Side-chain replacements in a minibinder against a cyanobacterial phosphorylase

The target was a phosphorylase from Cyanophyceae.

Target sequence: MREGIGSSLEIDAILVPQGAEYATVQRACRSSLPVFAIPAGAAVAEYLPRLPLGSWQRVLVMGLCGSLDDRYGIGDVVLYRATISISGRCLECDRELLAGLVGVSPDKDPVLALTSPEVVFRSAAKQQYRQQLGAVVVDMEGQTVQSILAKWGIAVGTIRVVSDDSHHDLPDLSDAFDDRGQLQSWSLVKAVAQDPVAGFRLVQGSLQALRVLDRVARQLN

Starting binder sequence: MVSLDEMAKTLAQLPKELKKGVSEETKEAMRELLDFYDDEFKDDEPDDEESKVVKALARIRREVLER

Backbone model:
């Protein structure tokens, strides 16, 4: 009997950063797998205990990521081998779950992914992190989710799609969200207006990456 | 990241800010990006939420980037 990837791997839940990423995966994933929105960045740590963690053994994290390495371009699907923090702390993803997921990214080996609680928006910083830590992609919460779920004995796999390349800046979004992760709309408009090329690149790269994310999420069905 | 509805609302406010003085070099770079992504998406049909973002970008091209 043929089953979807999510069922055959006995994944209990999918965690996705809130917003467009969550909306994309929730719409695409028609299986019985529950999909939960999580806050981006450091806010995720206080949020995760509100989820039914005690009933889970295997969790998949899905979403978008930035590239730190020119081998990974917008729209590329990456599977995490491990996460690394800014301080260099490395945490391996579950190998058995990883082995079951390799079909979603058949052309590339699983990657080392940086977790940065701040947006890495300057291309020079992207290059420095690649050189200093060896990470090839970056997100804002990957290791935080992984480390908290590990305390509950939960195996974590991560699939992300690249939304911004290593060669270009993002707009400076550091002031667009408040301490609770709430959108500050006028600050966002100002950030994009100050660097509209970076803003347009991010918008269009995000749309491209979200379409790929939709296709990947459908494979789990 | 923000929702596509929030992204579209952000983009809808940009023509007023950009008309204040975006350089011709910046306008050309923005046109090149829009042209590149029009080609990338030519075989895709946007859903309702994506359409709001696409329409907001088209308005910026029309109001700010065209001569």
């Amino acid at each position: 009997m043929r089953e979807g990837i999510g069922s055959s791997l006995e994944i209990d839940a999918i965690l996705v950063p809130q917003g467009a990423e969550y909306a994309t995966v929730q719409r695409a994933c028609r299986s019985s797998l529950p999909v939960f929105a999580i806050p981006a960045g450091a806010a995720v740590a206080e949020y995760l205990p509100r989820l039914p963690l005690g009933s889970w053994q295997r969790v998949l994290v899905m979403g978008l990521c930035g590239s730190l390495d020119d081998r990974y371009g917008i729209g590329d699907v990456v599977l995490y081998r491990a996460t690394i923090s800014i301080s260099g702390r490395c945490l391996e993803c579950d190998r058995e779950l990883l082995a079951g997921l390799v079909g979603v990214s058949p052309d590339k080996d699983p990657v080392l992914a940086l977790t940065s609680p701040e947006v890495v928006f300057r291309s020079a910083a992207k290059q420095q992190y690649r050189q200093q830590l060896g990470a090839v992609v970056v997100d804002m919460e990957g290791q935080t989710v992984q480390s908290i779920l590990a305390k509950w004995g939960i195996a974590v796999g991560t699939i992300r799609v690249v939304s911004d390349d290593s060669h270009h800046d993002l707009p400076d979004l550091s002031d667009a969200f408040d301490d609770r992760g709430q959108l500050q709309s006028w600050s966002l408009v100002k950030a994009v207006a100050q660097d509209p090329v970076a803003g347009f690149r991010l918008v269009q790269g995000s749309l491209q990456a979200l379409r790929v994310l939709d296709r990947v999420a459908r494979q789990l069905n | 990241m923000v929702s596509l509805d929030e992204m579209a609302k952000t983009l809808a406010q940009l023509p007023k800010e950009l008309k204040k003085g975006v350089s011709e070099e910046t306008k050309e770079a923005m046109r090149e990006l829009l042209d590149f992504y029009d080609d990338e998406f030519k075989d895709d049909e946007p859903d309702d939420e994506e359409s709001k973002v696409v329409k907001a970008l088209a308005r910026i091209r029309r109001e700010v980037l065209e001569r």

All structures and changes in binding described here were computed from modelled interfaces, not measured.

1. The first design put valine in place of the binder's Leu33, alanine in place of Tyr37 and aspartate in place of Glu50. Leu33 had touched target Val197 and Arg201, Tyr37 had met Gln204, and Glu50 had formed a salt bridge with Arg211. The combination was expected to reduce affinity greatly. Val33 exchanged Val197 for Phe200 and Asp50 lost the bridge, so the shorter side chains may have fitted less closely.

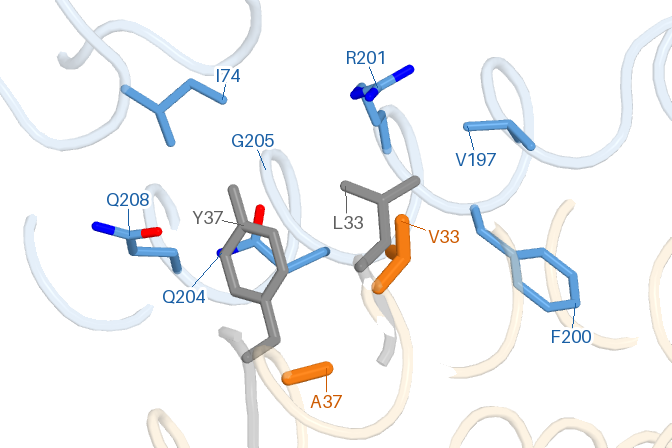
Valine for Leu33 and alanine for Tyr37 near target Val197, Phe200, Arg201 and Gln204, with old side chains gray, new ones orange and target residues blue. Here and below, any dashes link polar atoms that lie close in one sampled model; the description keeps to bonds found in a majority of the models.

2. Phenylalanine took the place of Met1, proline of Glu17 and glutamate of Asp44. Met1 had nestled among target Ala20, Glu21, Ser206 and Leu210, Glu17 had touched Ala193, and Asp44 had paired with Arg211. Affinity was expected to fall sharply, and no reliable complex emerged. Proline may have disrupted the first helix, or the rigid ring may have fitted poorly.

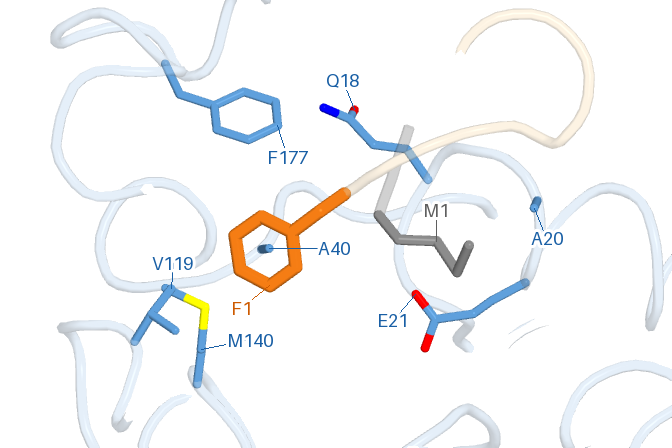
Phenylalanine for Met1, overlaid on the starting pose, near target Gln18, Ala20 and Glu21.

3. This design had isoleucine in place of both Val2 and Glu17, and glutamine in place of Phe36. Val2 had touched target Phe177 and Leu183, Glu17 had met Ala193, and Phe36 had no stable partner. The replacements were expected to enhance affinity, and all were carried forward. Ile2 kept a backbone hydrogen bond to target Ala20 and lay against Leu183 and Leu188, while Ile17 only grazed the target. Better filling of a nonpolar patch was plausible, although no replacement was tested alone.

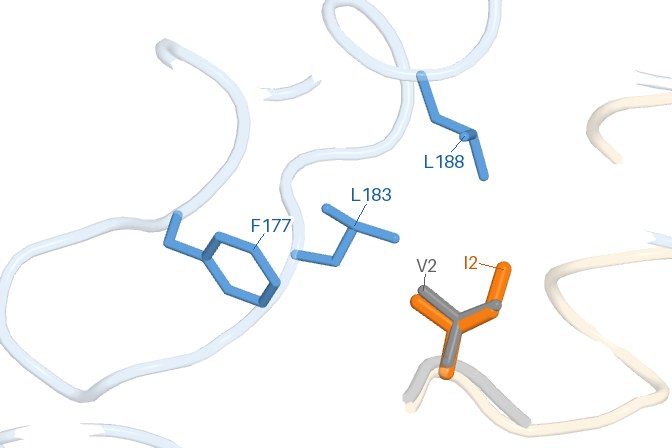
Isoleucine for Val2 beside target Phe177, Leu183 and Leu188.

4. Methionine replaced Glu40, isoleucine Asp44 and glutamine Leu65. Glu40 had hydrogen-bonded to target Gln208, Asp44 had paired with Arg211, and Leu65 had brushed Phe200. Relative to design 3, a large reduction in affinity was expected. Met40 and Ile44 still touched the same partners, but their nonpolar side chains could not reproduce the polar bonds, which may have contributed.

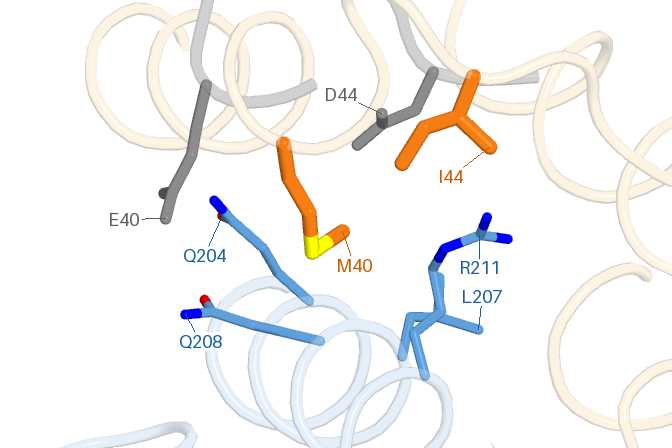
Methionine for Glu40 and isoleucine for Asp44 near target Gln208 and Arg211.

5. Leucine was put in place of Val53, which had rested on target Leu207 from the binder's third helix. This alone was expected to reduce affinity greatly. Leu53 still met Leu207, but binder Met1 lost target Ala20, Ser206 and Leu210, suggesting that the larger side chain shifted the binder.

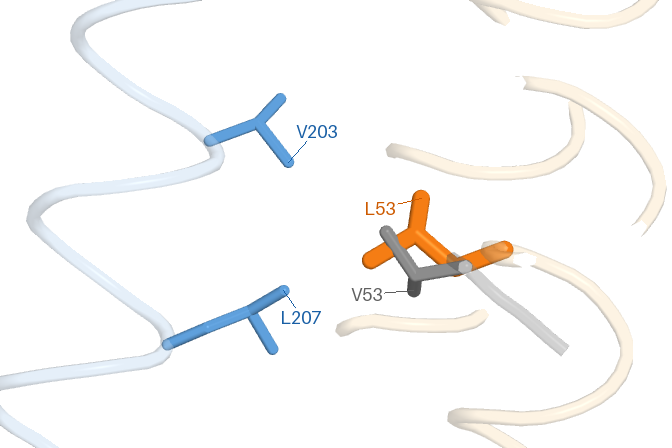
Leucine for Val53 beside target Val203 and Leu207.

6. Leucine replaced Met7, a first-helix residue touching target Val203. Affinity was expected to stay about the same, and the replacement was not kept. Leu7 preserved the contact, apparently serving as a comparable nonpolar group, although binder Met1 lost target Glu21 and Leu210.

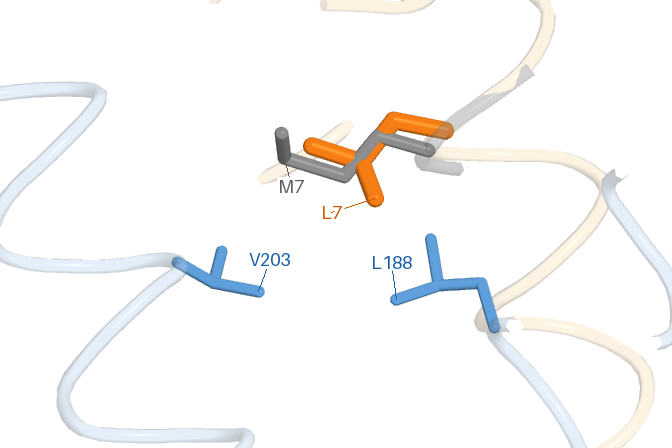
Leucine for Met7 near target Leu188 and Val203.

7. The design carried tyrosine in place of Glu6, alanine in place of Leu33 and glutamate in place of Asp47. Glu6 had no consistent partner, Leu33 had covered target Val197 and Arg201, and Asp47 had paired with Arg27. A steep drop in affinity was expected. Glu47 retained the salt bridge, but Tyr6 and Ala33 only skimmed the target, and binder Ile2 lost its bond to target Ala20. Lost nonpolar bulk at position 33 was one possible cause.

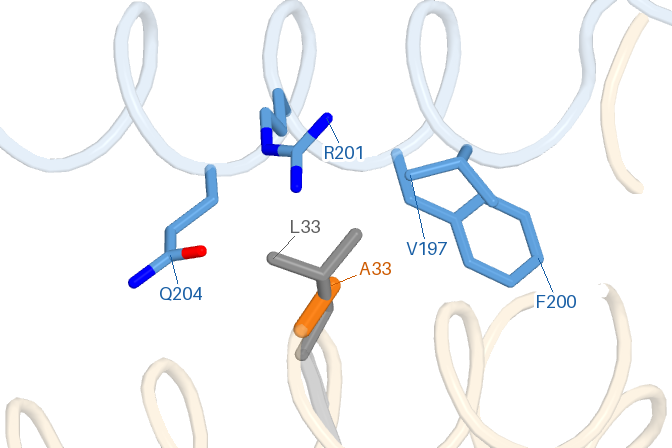
Alanine for Leu33 near target Val197, Phe200, Arg201 and Gln204.

8. Glutamine replaced both Glu40 and Glu50, and asparagine replaced Phe41. Glu40 had bonded to target Gln208, Phe41 had touched Gln208 and Arg211, and Glu50 had paired with Arg211. Little change in affinity was expected, so design 3 remained the best design so far. Asn41 hydrogen-bonded to target Arg211 and Gln50 to the backbone of Leu207, perhaps offsetting the lost salt bridge.

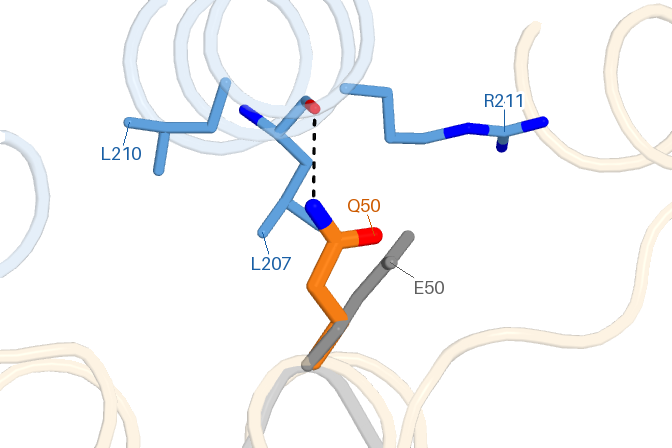
Glutamine for Glu50 beside target Leu207, Leu210 and Arg211.

9. Glycine took the place of Leu4, isoleucine of Leu34 and methionine of Val53. Leu4 had touched target Ala20 and Leu207, Leu34 had met Phe200, and Val53 had met Leu207. The set was expected to reduce affinity severely, and its placement on the target was uncertain. Glycine may have weakened the first helix, while methionine may have crowded position 53.

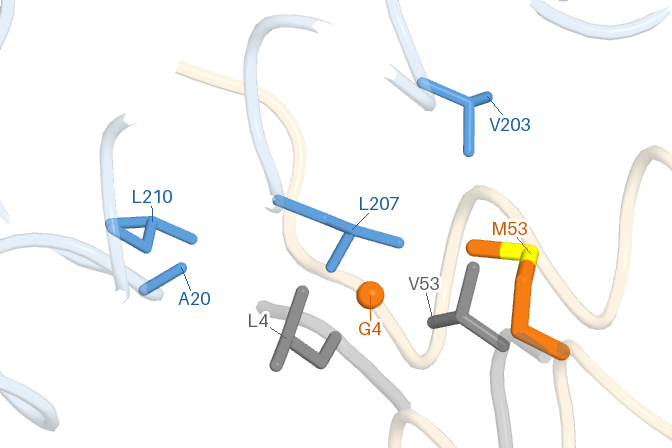
Methionine for Val53 and glycine for Leu4 near target Ala20, Val203 and Leu207.

10. Tyrosine replaced Met1, tryptophan Leu18 and serine Leu33. Met1 had hydrogen-bonded to target Gln18 and Glu21, Leu18 had touched Pro196, and Leu33 had covered Val197 and Arg201. Much lower affinity was expected. Trp18 added target Ala193 and Ser33 bonded to Gln204, but Tyr1 gave up all of methionine's partners for target Met140. The new contacts apparently could not offset those lost at positions 1 and 33.

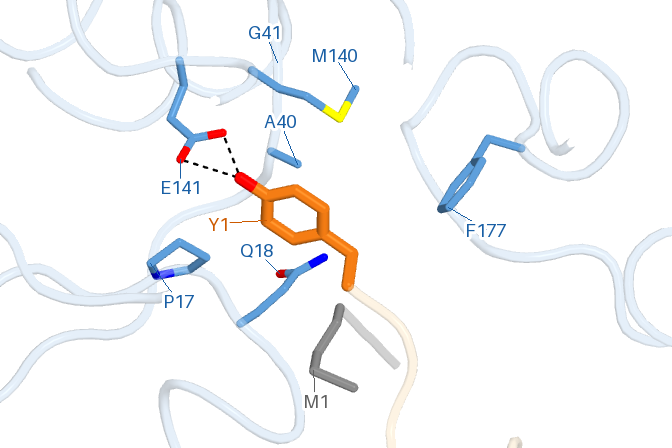
Tyrosine for Met1 near target Gln18, Met140 and Phe177.

11. Arginine was put in place of Met1, tyrosine in place of Phe41 and glutamate in place of Val53. Met1 had occupied the site around target Ala20, Phe41 had touched Gln208 and Arg211, and Val53 had met Leu207. These replacements were expected to reduce affinity greatly and gave no dependable binding mode. Placing charges in largely nonpolar surroundings was a likely cost.

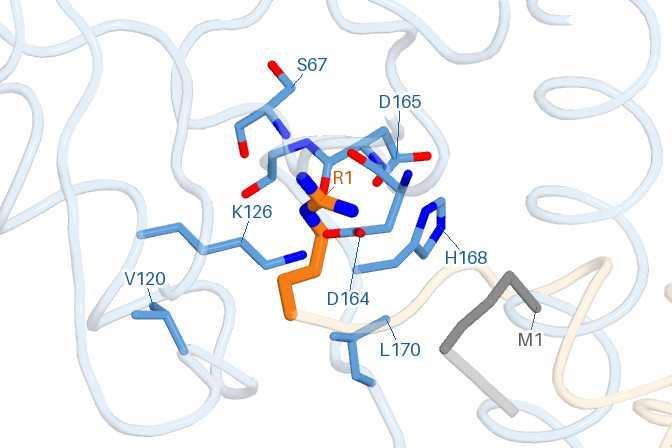
Arginine for Met1, overlaid on the earlier pose, near target Asp164, Asp165 and Ser166.

12. Isoleucine replaced Tyr37, which had lain against target Gln204 and Leu207 from the second helix. The replacement was expected to enhance affinity, making this the best design so far. Ile37 touched only Gln204, while binder Leu18 gained target Ala193 and binder Glu40 settled against Gln208 and Arg211. Other contacts were lost, so the cause was unclear, but the more compact side chain may have let the helix seat better.

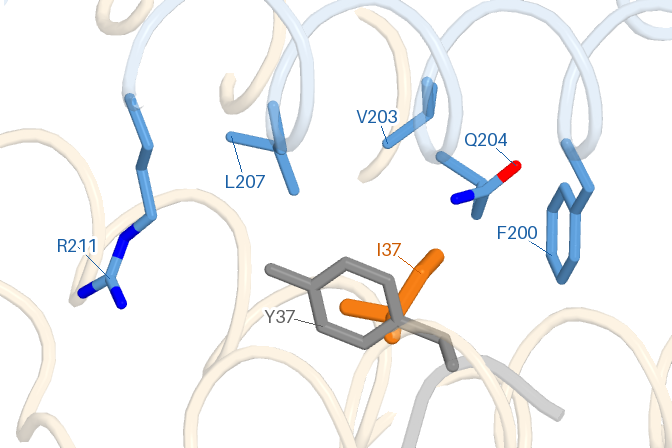
Isoleucine for Tyr37 near target Phe200, Gln204 and Leu207.

13. Alanine replaced Pro15, a first-helix residue without lasting target contact. Affinity was expected to match that of design 12, and proline was retained. Ala15 also stayed clear of the target, which probably explained the tolerance.

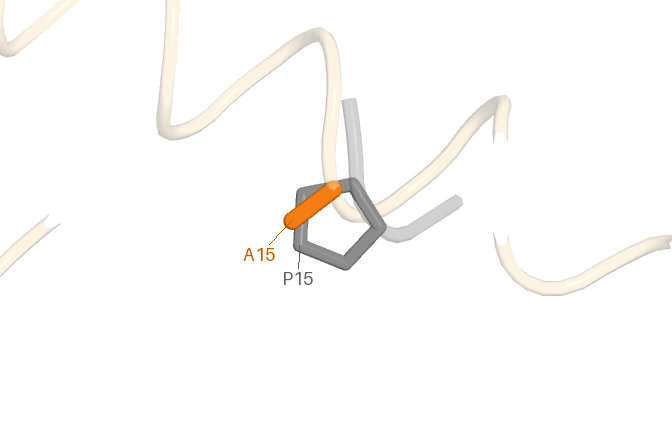
Alanine for Pro15, with no target residue close enough to show.

14. Valine took the place of Met7, leucine of Thr10 and asparagine of Glu40. Met7 had touched target Val203, Thr10 had met Leu188 and Val189, and Glu40 had met Gln208 and Arg211. No appreciable change in affinity was expected, and none of these was kept. Leu10 additionally reached target Val192, whereas Val7 and Asn40 made only glancing contact, so gains and losses may have cancelled.

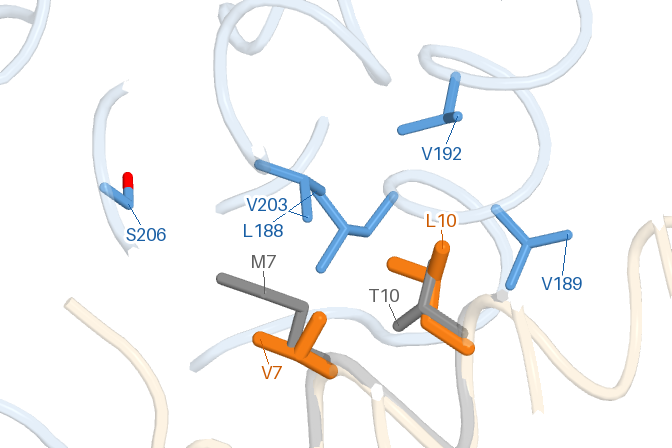
Leucine for Thr10 and valine for Met7 near target Leu188, Val189, Val192 and Val203.

15. Isoleucine replaced Thr10, glycine Leu33 and glutamate Val53. Thr10 had touched target Leu188 and Val189, Leu33 had spanned Val197, Phe200 and Arg201, and Val53 had brushed Val203 and Leu207. Affinity was expected to drop sharply, and the complex could not be modelled reliably. A helix-weakening glycine or a charge facing nonpolar residues could each have been responsible.

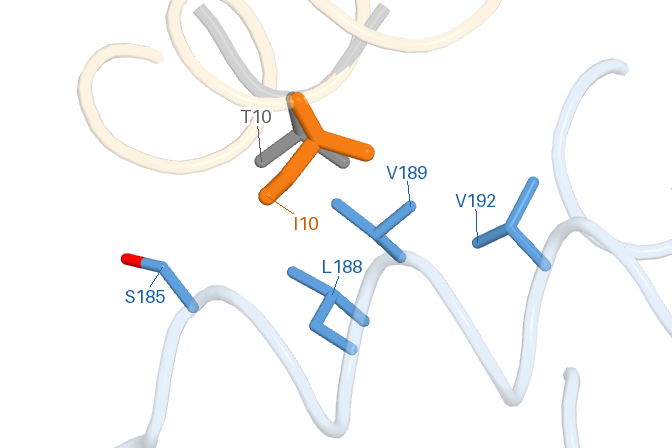
Isoleucine for Thr10 near target Leu188, Val189 and Val192.

16. Serine was put in place of Glu40, which had rested on target Gln208 and Arg211. It was expected to leave affinity essentially unchanged and was not adopted. Ser40 only grazed Arg211, suggesting that the glutamate side chain contributed little.

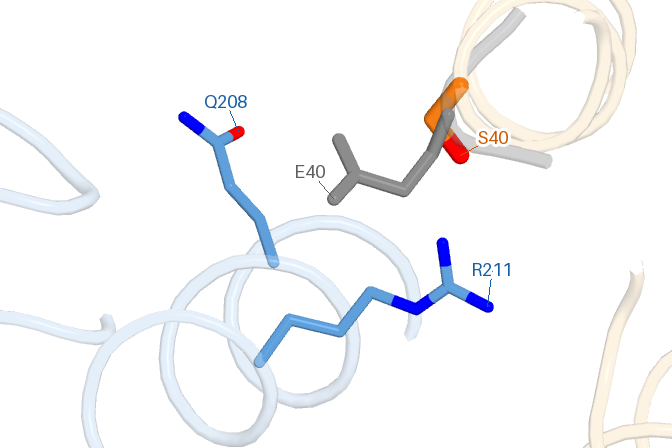
Serine for Glu40 near target Gln208 and Arg211.

17. Glutamine replaced Met30, which had lain against target Pro196 and Phe200 from the second helix. This single replacement was expected to reduce affinity greatly, and no credible bound arrangement was found. Because the side chains are similar in size, the likely cause was a polar amide facing nonpolar rings.

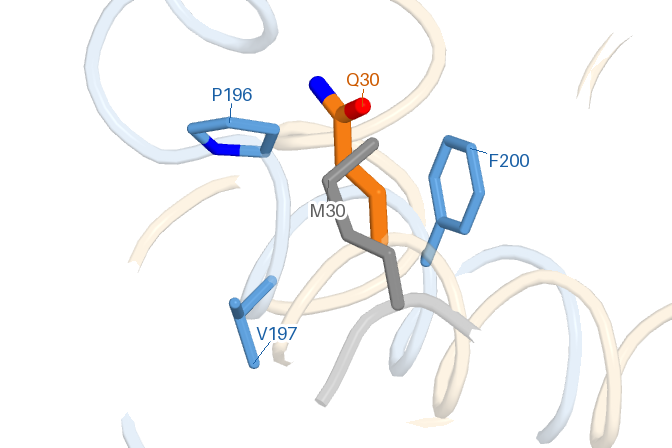
Glutamine for Met30, overlaid on the earlier pose, near target Pro196, Val197 and Phe200.

Design 12 was the best overall, carrying Ile2, Ile17, Gln36 and Ile37. Its interface was modelled with confidence, and its predicted affinity was far greater than that of the starting binder.

Final binder sequence: MISLDEMAKTLAQLPKILKKGVSEETKEAMRELLDQIDDEFKDDEPDDEESKVVKALARIRREVLER

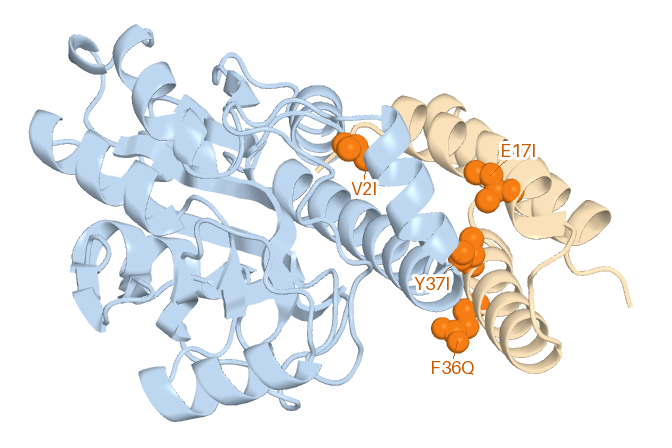
The final complex, with the target pale blue, the binder pale orange and the side chains that differ from the start as orange spheres.

The predictions favored a nonpolar binder face fitted to the target's helical surface from Leu188 to Leu207. Single replacements gave the clearest guidance: methionine over glutamine at binder position 30, against target Pro196 and Phe200; valine over leucine at 53, near Leu207; and isoleucine over tyrosine at 37, against Gln204.

Combined replacements more tentatively favored binder Met1 beside target Ala20 and Glu21, Ile2 against Leu183 and Leu188, and Leu33 across Val197, Phe200 and Arg201. Binder positions 7, 15 and 40 were more permissive. Around target Arg211, neutral hydrogen-bonding side chains were tolerated together at binder positions 40, 41 and 50. The predictions disfavored designs with aromatic or charged residues at binder position 1, smaller ones at 33, larger or charged ones at 53, or a polar amide at 30.